An antibody Fv against a DUF424 family protein

The target is a DUF424 family protein from the TACK group: MSRDIFYVDIRYSPRYGQFITVYDKDVKERHEVFKDKTYTKIVNKDELIQLFKSSISIILYGKKCIEIGIKERFIHPDAVAKQYGVEVAIYIDTRRS

The starting binder, with heavy and light chains each numbered sequentially: VH: QVQLVQSGAEVKKPGSSVKVSCKASGGPIFLLAISWVRQAPGQGLEWMGWILQIRGLENYAQKFQGRVIITADESSNTAYMELNSLKSEDTAVYYCAKVDYFYTRRSEPKPTEAMDIWGQGTMVTVSS VL: DIVLTQTPLSLPVSLGDQASISCRSSQSLLQSNGNTSLHWYLQKPGQSPKLLIYKVSNRASGVPDRFSGSGSGTDFTLKISRVEAEDLGVYFCSQSPLYTPFTFGAGTKLELK

Structure prediction before any mutation:
């Protein structure tokens, strides 16, 4: 059973629905840019997957949350980029427009 | 199919500001990554920055950092590029373009990472 | 920033000729995920640029198969197998991966002899 935790910032748009930004533990706790970013809650892997399924947009910072996003088919491996030395992936469900 | 239509040509004095509009049809601009690129007369293309307004994401070219502000307005379905402290070197045609960066819930096709749809361009002339 | 160097800057042709345009980058464009964000645009006289080829070798929608792209790492080529009048204009290579400053080559003007 994974003991990994993830920091998640959850936002809502009345028109578009739920948006999340997800940080790996080490990214949120140690990275100079991301350590001061706000978050709503801390979740485990199973809770994170539920949030993916209910979100119309997902931003992932870090290798661990991105690996989960790829396995759950929200993120294509070729769409992973880097920002401030951290892996980043962005998903937007454009069908909800 | 998204289309981008830009505001008309402008003549400006040095030291002033210009705000060019880019109106989208065929889709909500708020969900699009919108890039701005300029082209001085007889010259090549120069990237200025892009935004994705719905997520508050932005990336500005260092040359323009502090002088350019790129925004989008959901209600008017319009993106804007404002360039401040204009100089004669800023005389150019300014283009907006949609950048294809982001994955949908369907895993195919992959984003191209290219500017696949362009506005018609807006000439901005800076002269005293 | 990544510098893209195009050669030639001017390419005079006759209709029906094969044309070849080179783009060289100041550093490898191969990303760790195996992706290469190198693209080609055509700007016809009086028009905005239009996407021709994305990610080295993929033709954009509606682009004829006489256009092909190739290359890897730092060296990339656009080829036109049989130039038609509608192909005249300025060709730009560009690189635009997410969160990297976009850059363009200086352009290659394809024009009649």
């Amino acid at each position: 059973m994974s003991r990994d935790i993830f920091y998640v910032d959850i936002r809502y748009s009345p028109r578009y629905g739920q948006f999340i930004t997800v940080y790996d533990k080490d990214v949120k706790e140690r990275h100079e840019v991301f350590k001061d970013k706000t978050y709503t809650k801390i979740v485990n892997k199973d809770e994170l997957i539920q949030l993916f399924k209910s979100s119309i947009s997902i931003i992932l910072y870090g290798k661990k949350c991105i690996e989960i996003g790829i396995k759950e088919r929200f993120i294509h491996p070729d769409a992973v980029a880097k920002q401030y030395g951290v892996e980043v992936a962005i998903y937007i469900d454009t069908r909800r427009s | 199919q998204v289309q981008l239509v830009q505001s008309g040509a402008e003549v400006k004095k040095p030291g002033s500001s210009v705000k060019v509009s880019c109106k989208a049809s065929g889709g909500p601009i708020f969900l699009l990554a919108i890039s701005w690129v300029r082209q001085a007369p007889g010259q090549g293309l120069e990237w200025m920055g892009w935004i994705l307004q719905i997520r508050g994401l932005e990336n500005y070219a260092q040359k323009f950092q502090g002088r350019v502000i790129i925004t989008a307005d959901e209600s008017s379905n319009t993106a804007y590029m404002e360039l401040n402290s204009l100089k004669s070197e800023d005389t150019a045609v300014y283009y907006c373009a949609k950048v294809d960066y982001f994955y949908t819930r369907r895993s195919e096709p992959k984003p191209t990472e290219a500017m696949d749809i362009w506005g018609q361009g807006t000439m901005v002339t800076v002269s005293s | 920033d990544i510098v893209l160097t195009q050669t030639p800057l001017s390419l005079p042709v006759s209709l029906g000729d094969q044309a070849s345009i080179s783009c060289r980058s100041s550093q490898s464009l191969l990303q760790s995920n195996g992706n290469t964000s190198l693209h080609w645009y055509l700007q016809k006289p009086g028009q905005s640029p239009k996407l021709l080829i994305y990610k080295v070798s993929n033709r954009a929608s509606g682009v004829p198969d006489r256009f092909s792209g190739s290359g890897s790492g730092t060296d990339f080529t656009l080829k036109i197998s049989r130039v038609e009048a509608e192909d005249l204009g300025v060709y730009f290579c560009s690189q635009s991966p997410l969160y990297t400053p976009f850059t363009f080559g200086a352009g290659t003007k394809l024009e009649l002899k």

All the structures and binding effects here are predicted by computer, and none is measured.

1. We begin with heavy R55F and light Y99R. Heavy Arg55 hydrogen-bonds to target Ile20, Thr21 and Ser57, while light Tyr99 rests on target Gln83 and Val88. Scored against the target, the variant shows no predicted change in affinity. Phe55 lies against target Phe19, Ile58, Ile59 and Ile90, and light Arg99 hydrogen-bonds to target Gln83. Nonpolar contact may offset the lost bonds. The starting design remains the incumbent, our best so far.

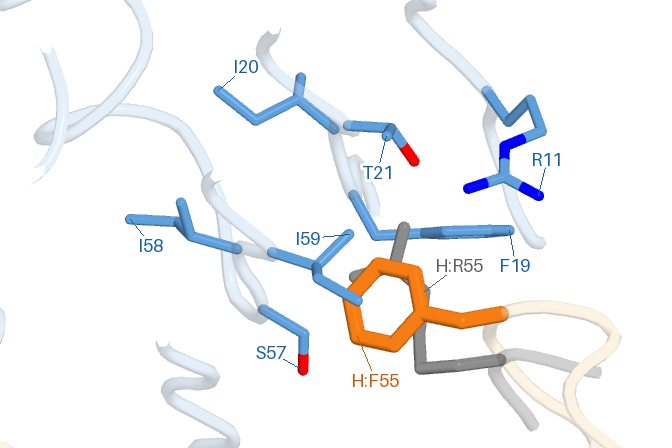
Heavy R55F near target Phe19, Thr21, Ser57 and Ile59, with the old side chain gray, the new one orange and the target blue. These views use one predicted model apiece and draw its polar contacts as dashes; the text follows the consensus of the predictions, so the two can differ.

2. Next come heavy F102V and light L98Q. Heavy Phe102 covers target Ile90 and Ile92, and light Leu98 meets target Ala81. With these replacements, the binder is expected to bind worse. Val102 reaches only Ile92, and Gln98 merely grazes the target. Both give up hydrophobic contact, which probably explains the loss.

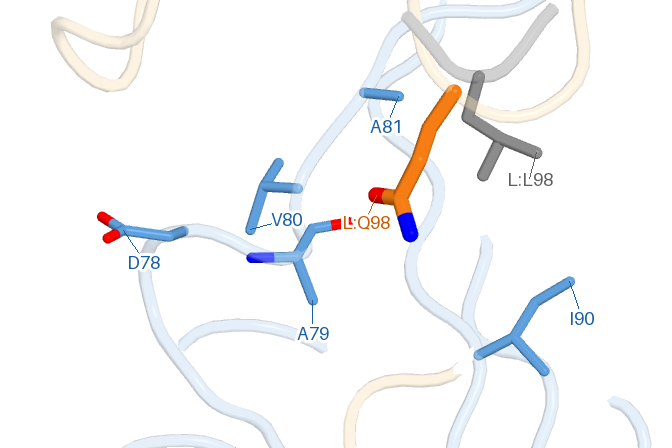
Light L98Q beside target Asp78 through Ala81.

3. Now take heavy R55W, R105N and S107N. Arg55 makes its hydrogen bonds, Arg105 sits near the like-charged target Arg95, and Ser107 has no lasting partner. Following these changes, the binder should, by prediction, hold on as tightly as the incumbent. Trp55 spreads over target Phe19 and Ile59 and still bonds to Ser57. Asn105 touches target Arg95 without the repulsion, and Asn107 stays free. Again an aromatic ring seems tolerable at 55, but we keep the incumbent.

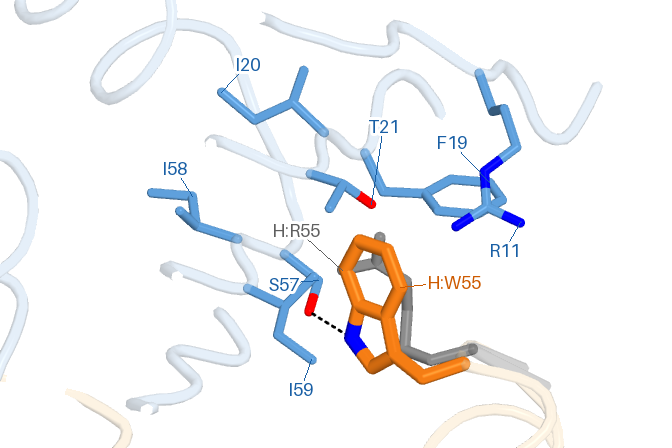
Heavy R55W near target Arg11, Phe19, Ser57 and Ile59.

4. Consider heavy R105G and P111V. Arg105 still faces target Arg95, and Pro111 makes no stable contact. The prediction is a better binder than the incumbent. Val111 settles against target His76, the repulsion disappears, and heavy Tyr103 gains target Phe74 and Tyr91. Since Asn105 also removed that charge without a net gain, a reshaped CDR-H3 loop may be what matters. We carry both replacements forward as the new incumbent.

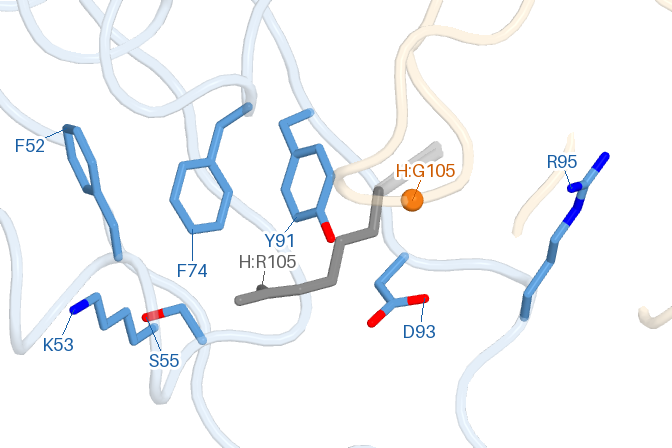
Heavy R105G near target Phe74, Tyr91, Asp93 and Arg95.

5. This variant has heavy Y101E and Y103F with light Q31D. Heavy Tyr101 touches target Ala79, and light Gln31 brushes target Val80. Heavy Tyr103 lies along target Phe74 to His76 and Tyr91, pairing backbones with Ile92. We get a large loss in predicted affinity. Neither acid finds a partner, and Phe103 shifts to target Ile90, losing the backbone pairing. The new negative charges may also sit poorly near target Asp78.

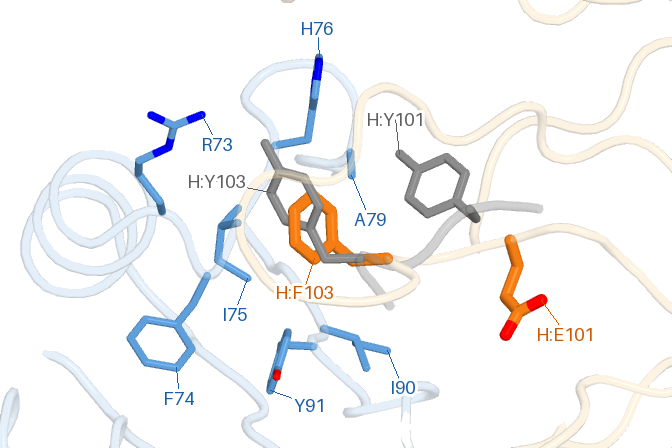
Heavy Y103F and Y101E near target Phe74, His76, Ala79 and Tyr91.

6. We turn to heavy G105S and R106H. Gly105 skims the target, and Arg106 leans on target Phe74. If we make both, the binder is predicted to bind equally well. Ser105 has no lasting contact, and His106 only brushes target Arg73 and Arg95. Neither position seems to contribute much direct contact in this pose, and the incumbent stays.

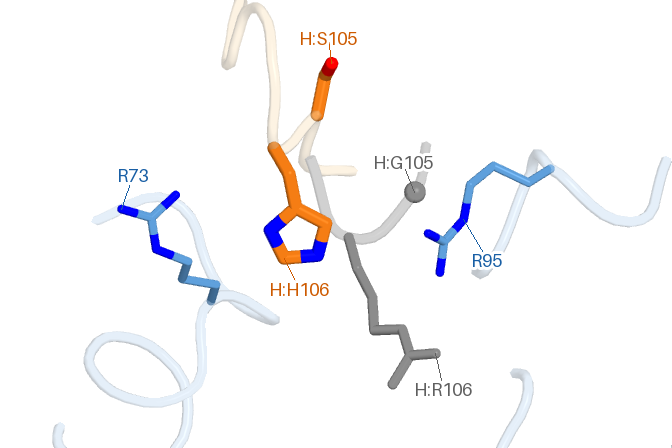
Heavy R106H and G105S near target Arg73 and Arg95, with the old binder laid onto the new pose.

7. Here are heavy L31K, R55Q and T104G. Leu31 contacts target Tyr16, Ile92 and Thr94, Arg55 bonds to target Thr21 and Ser57, and Thr104 grazes target Ile92 to Thr94. The modelled binder holds the target far less tightly. Lys31 leaves Tyr16 and bonds to the backbone of target Asp93 and Arg96. Gln55 bonds to target Arg11 and Ser57 but loses Phe19, and Gly104 makes little contact. New hydrogen bonds apparently cannot make up for the lost aromatic partners.

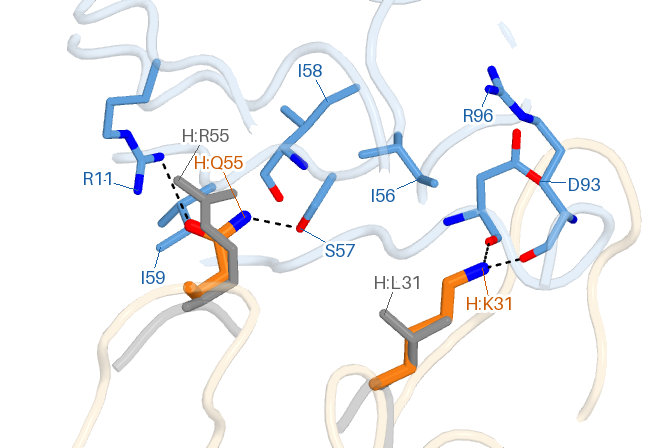
Heavy R55Q and L31K near target Arg11, Ser57, Asp93 and Arg96.

8. Heavy R55F returns, with heavy Y101M and R106I. The old residues touch target Phe19 and Ser57, Ala79, and Phe74, respectively. This is likely a poorer binder, the prediction says. Phe55 makes the same contacts as before, but Met101 loses Ala79 and Ile106 loses Phe74. Because Phe55 was tolerated earlier, suspicion falls on the CDR-H3 replacements, though neither is tested alone.

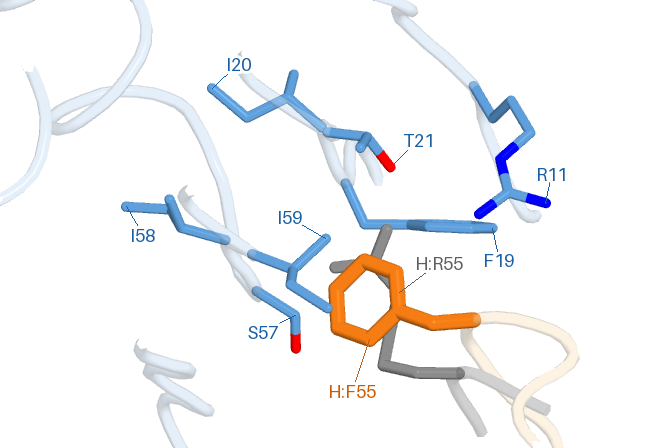
Heavy R55F beside target Phe19, Ser57, Ile58 and Ile59.

9. Next are heavy I54V with light Q31M and N35R. Heavy Ile54 touches target Tyr16 and Phe19, light Gln31 brushes target Val80, and light Asn35 bonds to the backbone of target Asp78. Computed affinity falls sharply. The shorter Val54 loses Tyr16, Met31 finds no partner, and Arg35 bonds to the backbone of Asp78 and Val80. Heavy Tyr101 and Val111 also lose their contacts, so the cost may be spread across the interface.

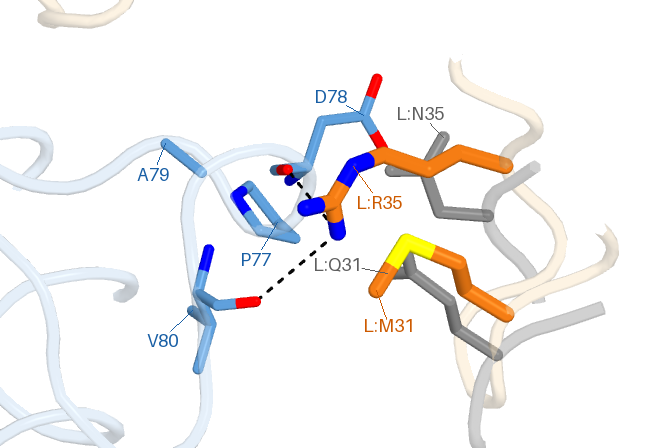
Light N35R and Q31M near target Pro77 through Val80.

10. Now we pair heavy Y103F with V111A. Tyr103 lies along the target's Phe74 loop and pairs with Ile92, and Val111 rests on target His76. The binder is predicted to bind much worse. Phe103 keeps target Phe74 to His76 but loses Tyr91 and the backbone pairing, while Ala111 no longer reaches His76. Both Phe103 variants lose that pairing, which suggests it helps anchor CDR-H3.

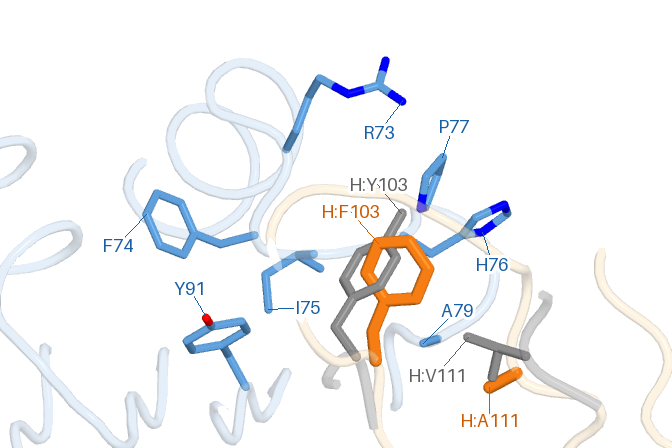
Heavy Y103F and V111A near target Phe74, His76, Ala79 and Tyr91.

11. Take heavy E108Q and P109D with light L98Y. Heavy Glu108 and Pro109 graze target Arg73 and His76, and light Leu98 meets target Ala81. We expect far weaker binding afterward. Gln108 and Asp109 make no stable contacts, and Tyr98 moves to target Asp78 and Ala79. The ring may fit poorly where leucine sat, and losing proline may loosen the loop.

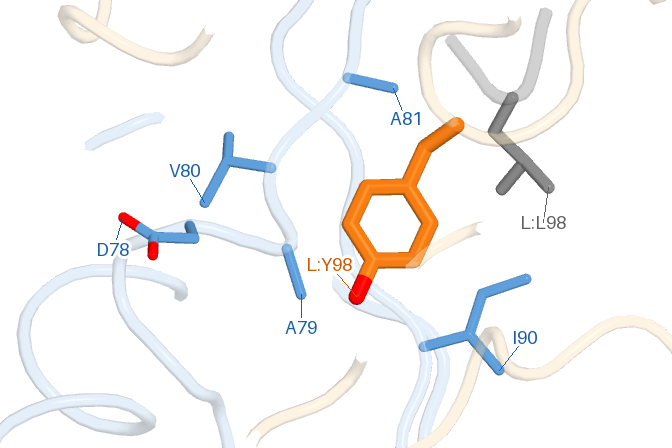
Light L98Y beside target Asp78 through Ala81 and Ile90.

12. This variant carries heavy L31R, L52R and L57W. Together, these leucines cover target Tyr16, Ile59, Ile90, Ile92 and Thr94. It comes out as a much poorer binder in the prediction. No reliable complex emerges, so we cannot read new contacts. Plausibly, two charges and a bulky ring disrupt a closely fitted hydrophobic patch.

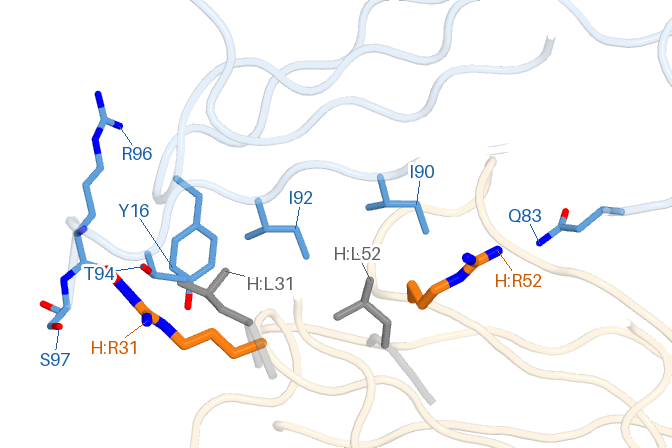
Heavy L31R and L52R near target Tyr16, Ile90, Ile92 and Thr94.

13. We move to heavy R55L, Y103I and E113V. Arg55 bonds to target Thr21 and Ser57, Tyr103 pairs with target Ile92, and Glu113 sits near the like-charged target Asp78. The result is a large predicted loss in affinity. The binder's placement is too uncertain to describe. Changing two well-connected residues at once may outweigh any relief of repulsion.

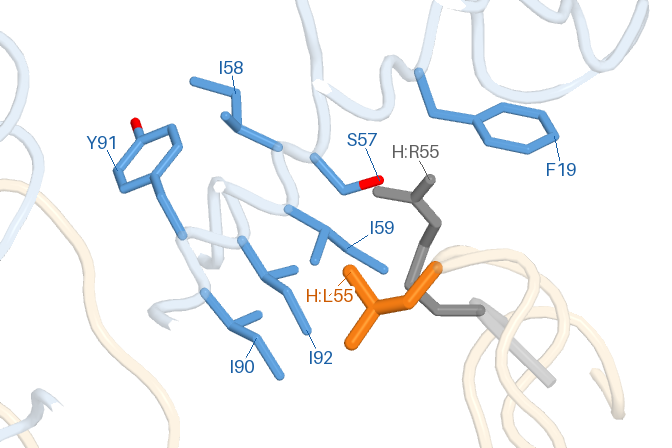
Heavy R55L near target Phe19, Ser57, Ile59 and Ile90.

14. Consider heavy F102Y, Y103V and P109I. Phe102 rests on target Ile90, Tyr103 spans target Phe74 to His76 and Tyr91, and Pro109 skims His76. With all three, predicted binding is worse. Tyr102 adds target Ile92, and the backbone of Ile109 bonds to His76. Val103 keeps the Ile92 pairing but loses target Phe74 and Ile75, perhaps leaving that loop less well held.

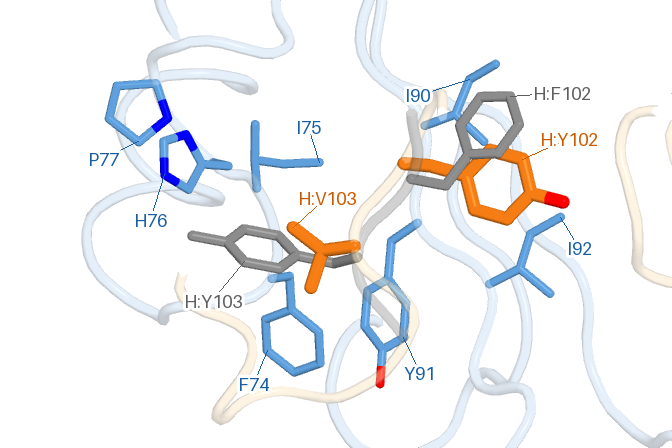
Heavy Y103V and F102Y near target Phe74, His76, Ile90 and Ile92.

15. Now come heavy L52P and Y101S. Leu52 touches target Ile92, and Tyr101 touches target Ala79. The binder is expected to hold the target far less tightly. There is no trustworthy pose to inspect. Proline may distort CDR-H2, and serine is probably too short to reach Ala79.

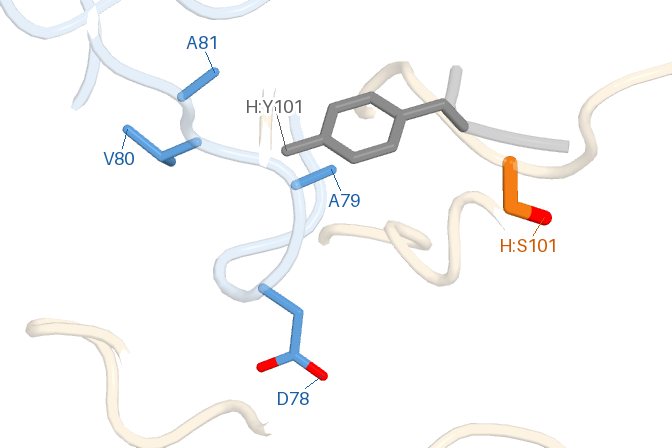
Heavy Y101S near target Asp78 through Ala81, with the variant laid onto the earlier design's pose.

16. On the light chain we try N35Y and L98A. Asn35 bonds to the backbone of target Asp78, and Leu98 meets target Ala81. The prediction is a far poorer binder. Tyr35 touches Asp78 without the hydrogen bond, Ala98 shifts to target Ala79, and heavy Tyr103 loses its pairing with target Ile92. These light-chain contacts may help position the heavy loop.

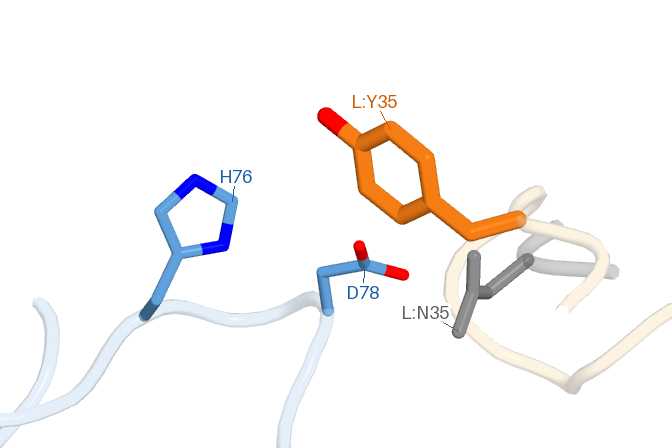
Light N35Y beside target His76 and Asp78.

17. Next we have heavy Y103S and S107Y with light P97E. Heavy Tyr103 lies along the target's Phe74 loop and pairs with Ile92, while heavy Ser107 and light Pro97 have no lasting contacts. This variant shows a predicted gain in affinity. Ser103 pairs backbones with both target Ile90 and Ile92 and bonds to the backbone of His76. Tyr107 pairs backbones with target Arg73, heavy Arg106 gains a salt bridge to target Glu72, and light Glu97 stays free. A small polar residue may let the loop settle closer, though we cannot separate the three effects. All three enter the new incumbent.

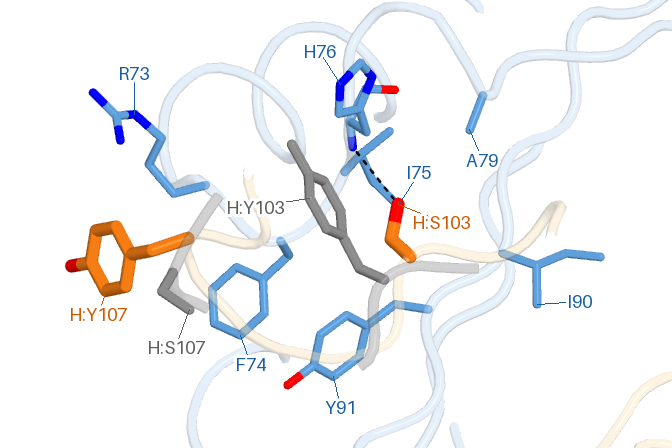
Heavy Y103S and S107Y near target Arg73, His76, Ile90 and Tyr91.

18. We come to light N33D and L98I. Asn33 bonds to the backbone of target Pro77, and Leu98 meets target Ala81. With these, the binder is predicted to bind much worse. Asp33 only grazes target Val80, and Ile98 scarcely reaches Ala81. Aspartate cannot donate asparagine's hydrogen bond, and it may be repelled by target Asp78. The incumbent stands.

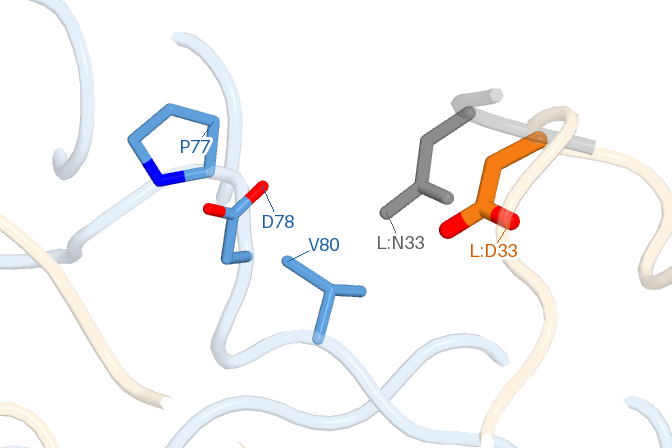
Light N33D near target Pro77, Asp78 and Val80.

The best design overall is variant 17, carrying heavy Y103S, R105G, S107Y and P111V and light P97E. It is predicted to bind far better than the start, with a confidently modelled interface.

Its sequence is: VH: QVQLVQSGAEVKKPGSSVKVSCKASGGPIFLLAISWVRQAPGQGLEWMGWILQIRGLENYAQKFQGRVIITADESSNTAYMELNSLKSEDTAVYYCAKVDYFSTGRYEPKVTEAMDIWGQGTMVTVSS VL: DIVLTQTPLSLPVSLGDQASISCRSSQSLLQSNGNTSLHWYLQKPGQSPKLLIYKVSNRASGVPDRFSGSGSGTDFTLKISRVEAEDLGVYFCSQSELYTPFTFGAGTKLELK

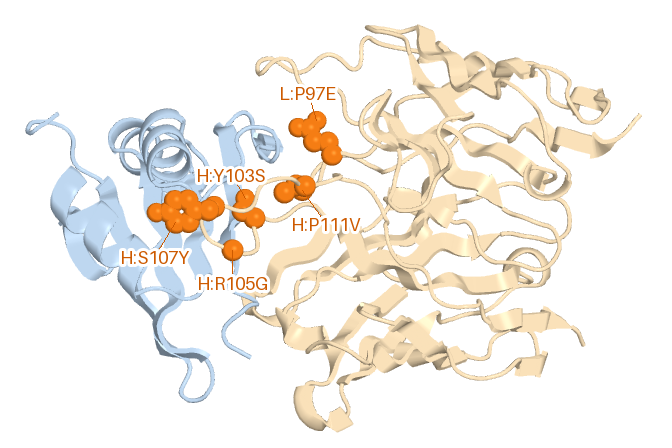
The whole final complex, with the target pale blue, the binder pale orange and side chains that differ from the start as orange spheres.

So what does this target want? The predictions favor hydrophobic side chains at heavy 31, 52, 54, 57 and 102, covering target Tyr16, Phe19, Ile59, Ile90 and Ile92. Heavy 55 suits arginine for its hydrogen bonds, though aromatic rings appear tolerable.

In CDR-H3, they favor backbone pairing with target Ile90, Ile92 and Arg73. That comes with serine at 103, glycine at 105 and tyrosine at 107, alongside Arg106 facing target Glu72 and Tyr101 and Val111 over target Ala79 and His76. On the light chain, they favor asparagines at 33 and 35, bonding to the target backbone at Pro77 and Asp78, and leucine at 98 against target Ala81.

They disfavor charges in the hydrophobic patch, new acids near target Asp78, nonpolar replacements at heavy 103 and departures from light Leu98. Every variant combines several replacements, so each preference for a single position remains an inference.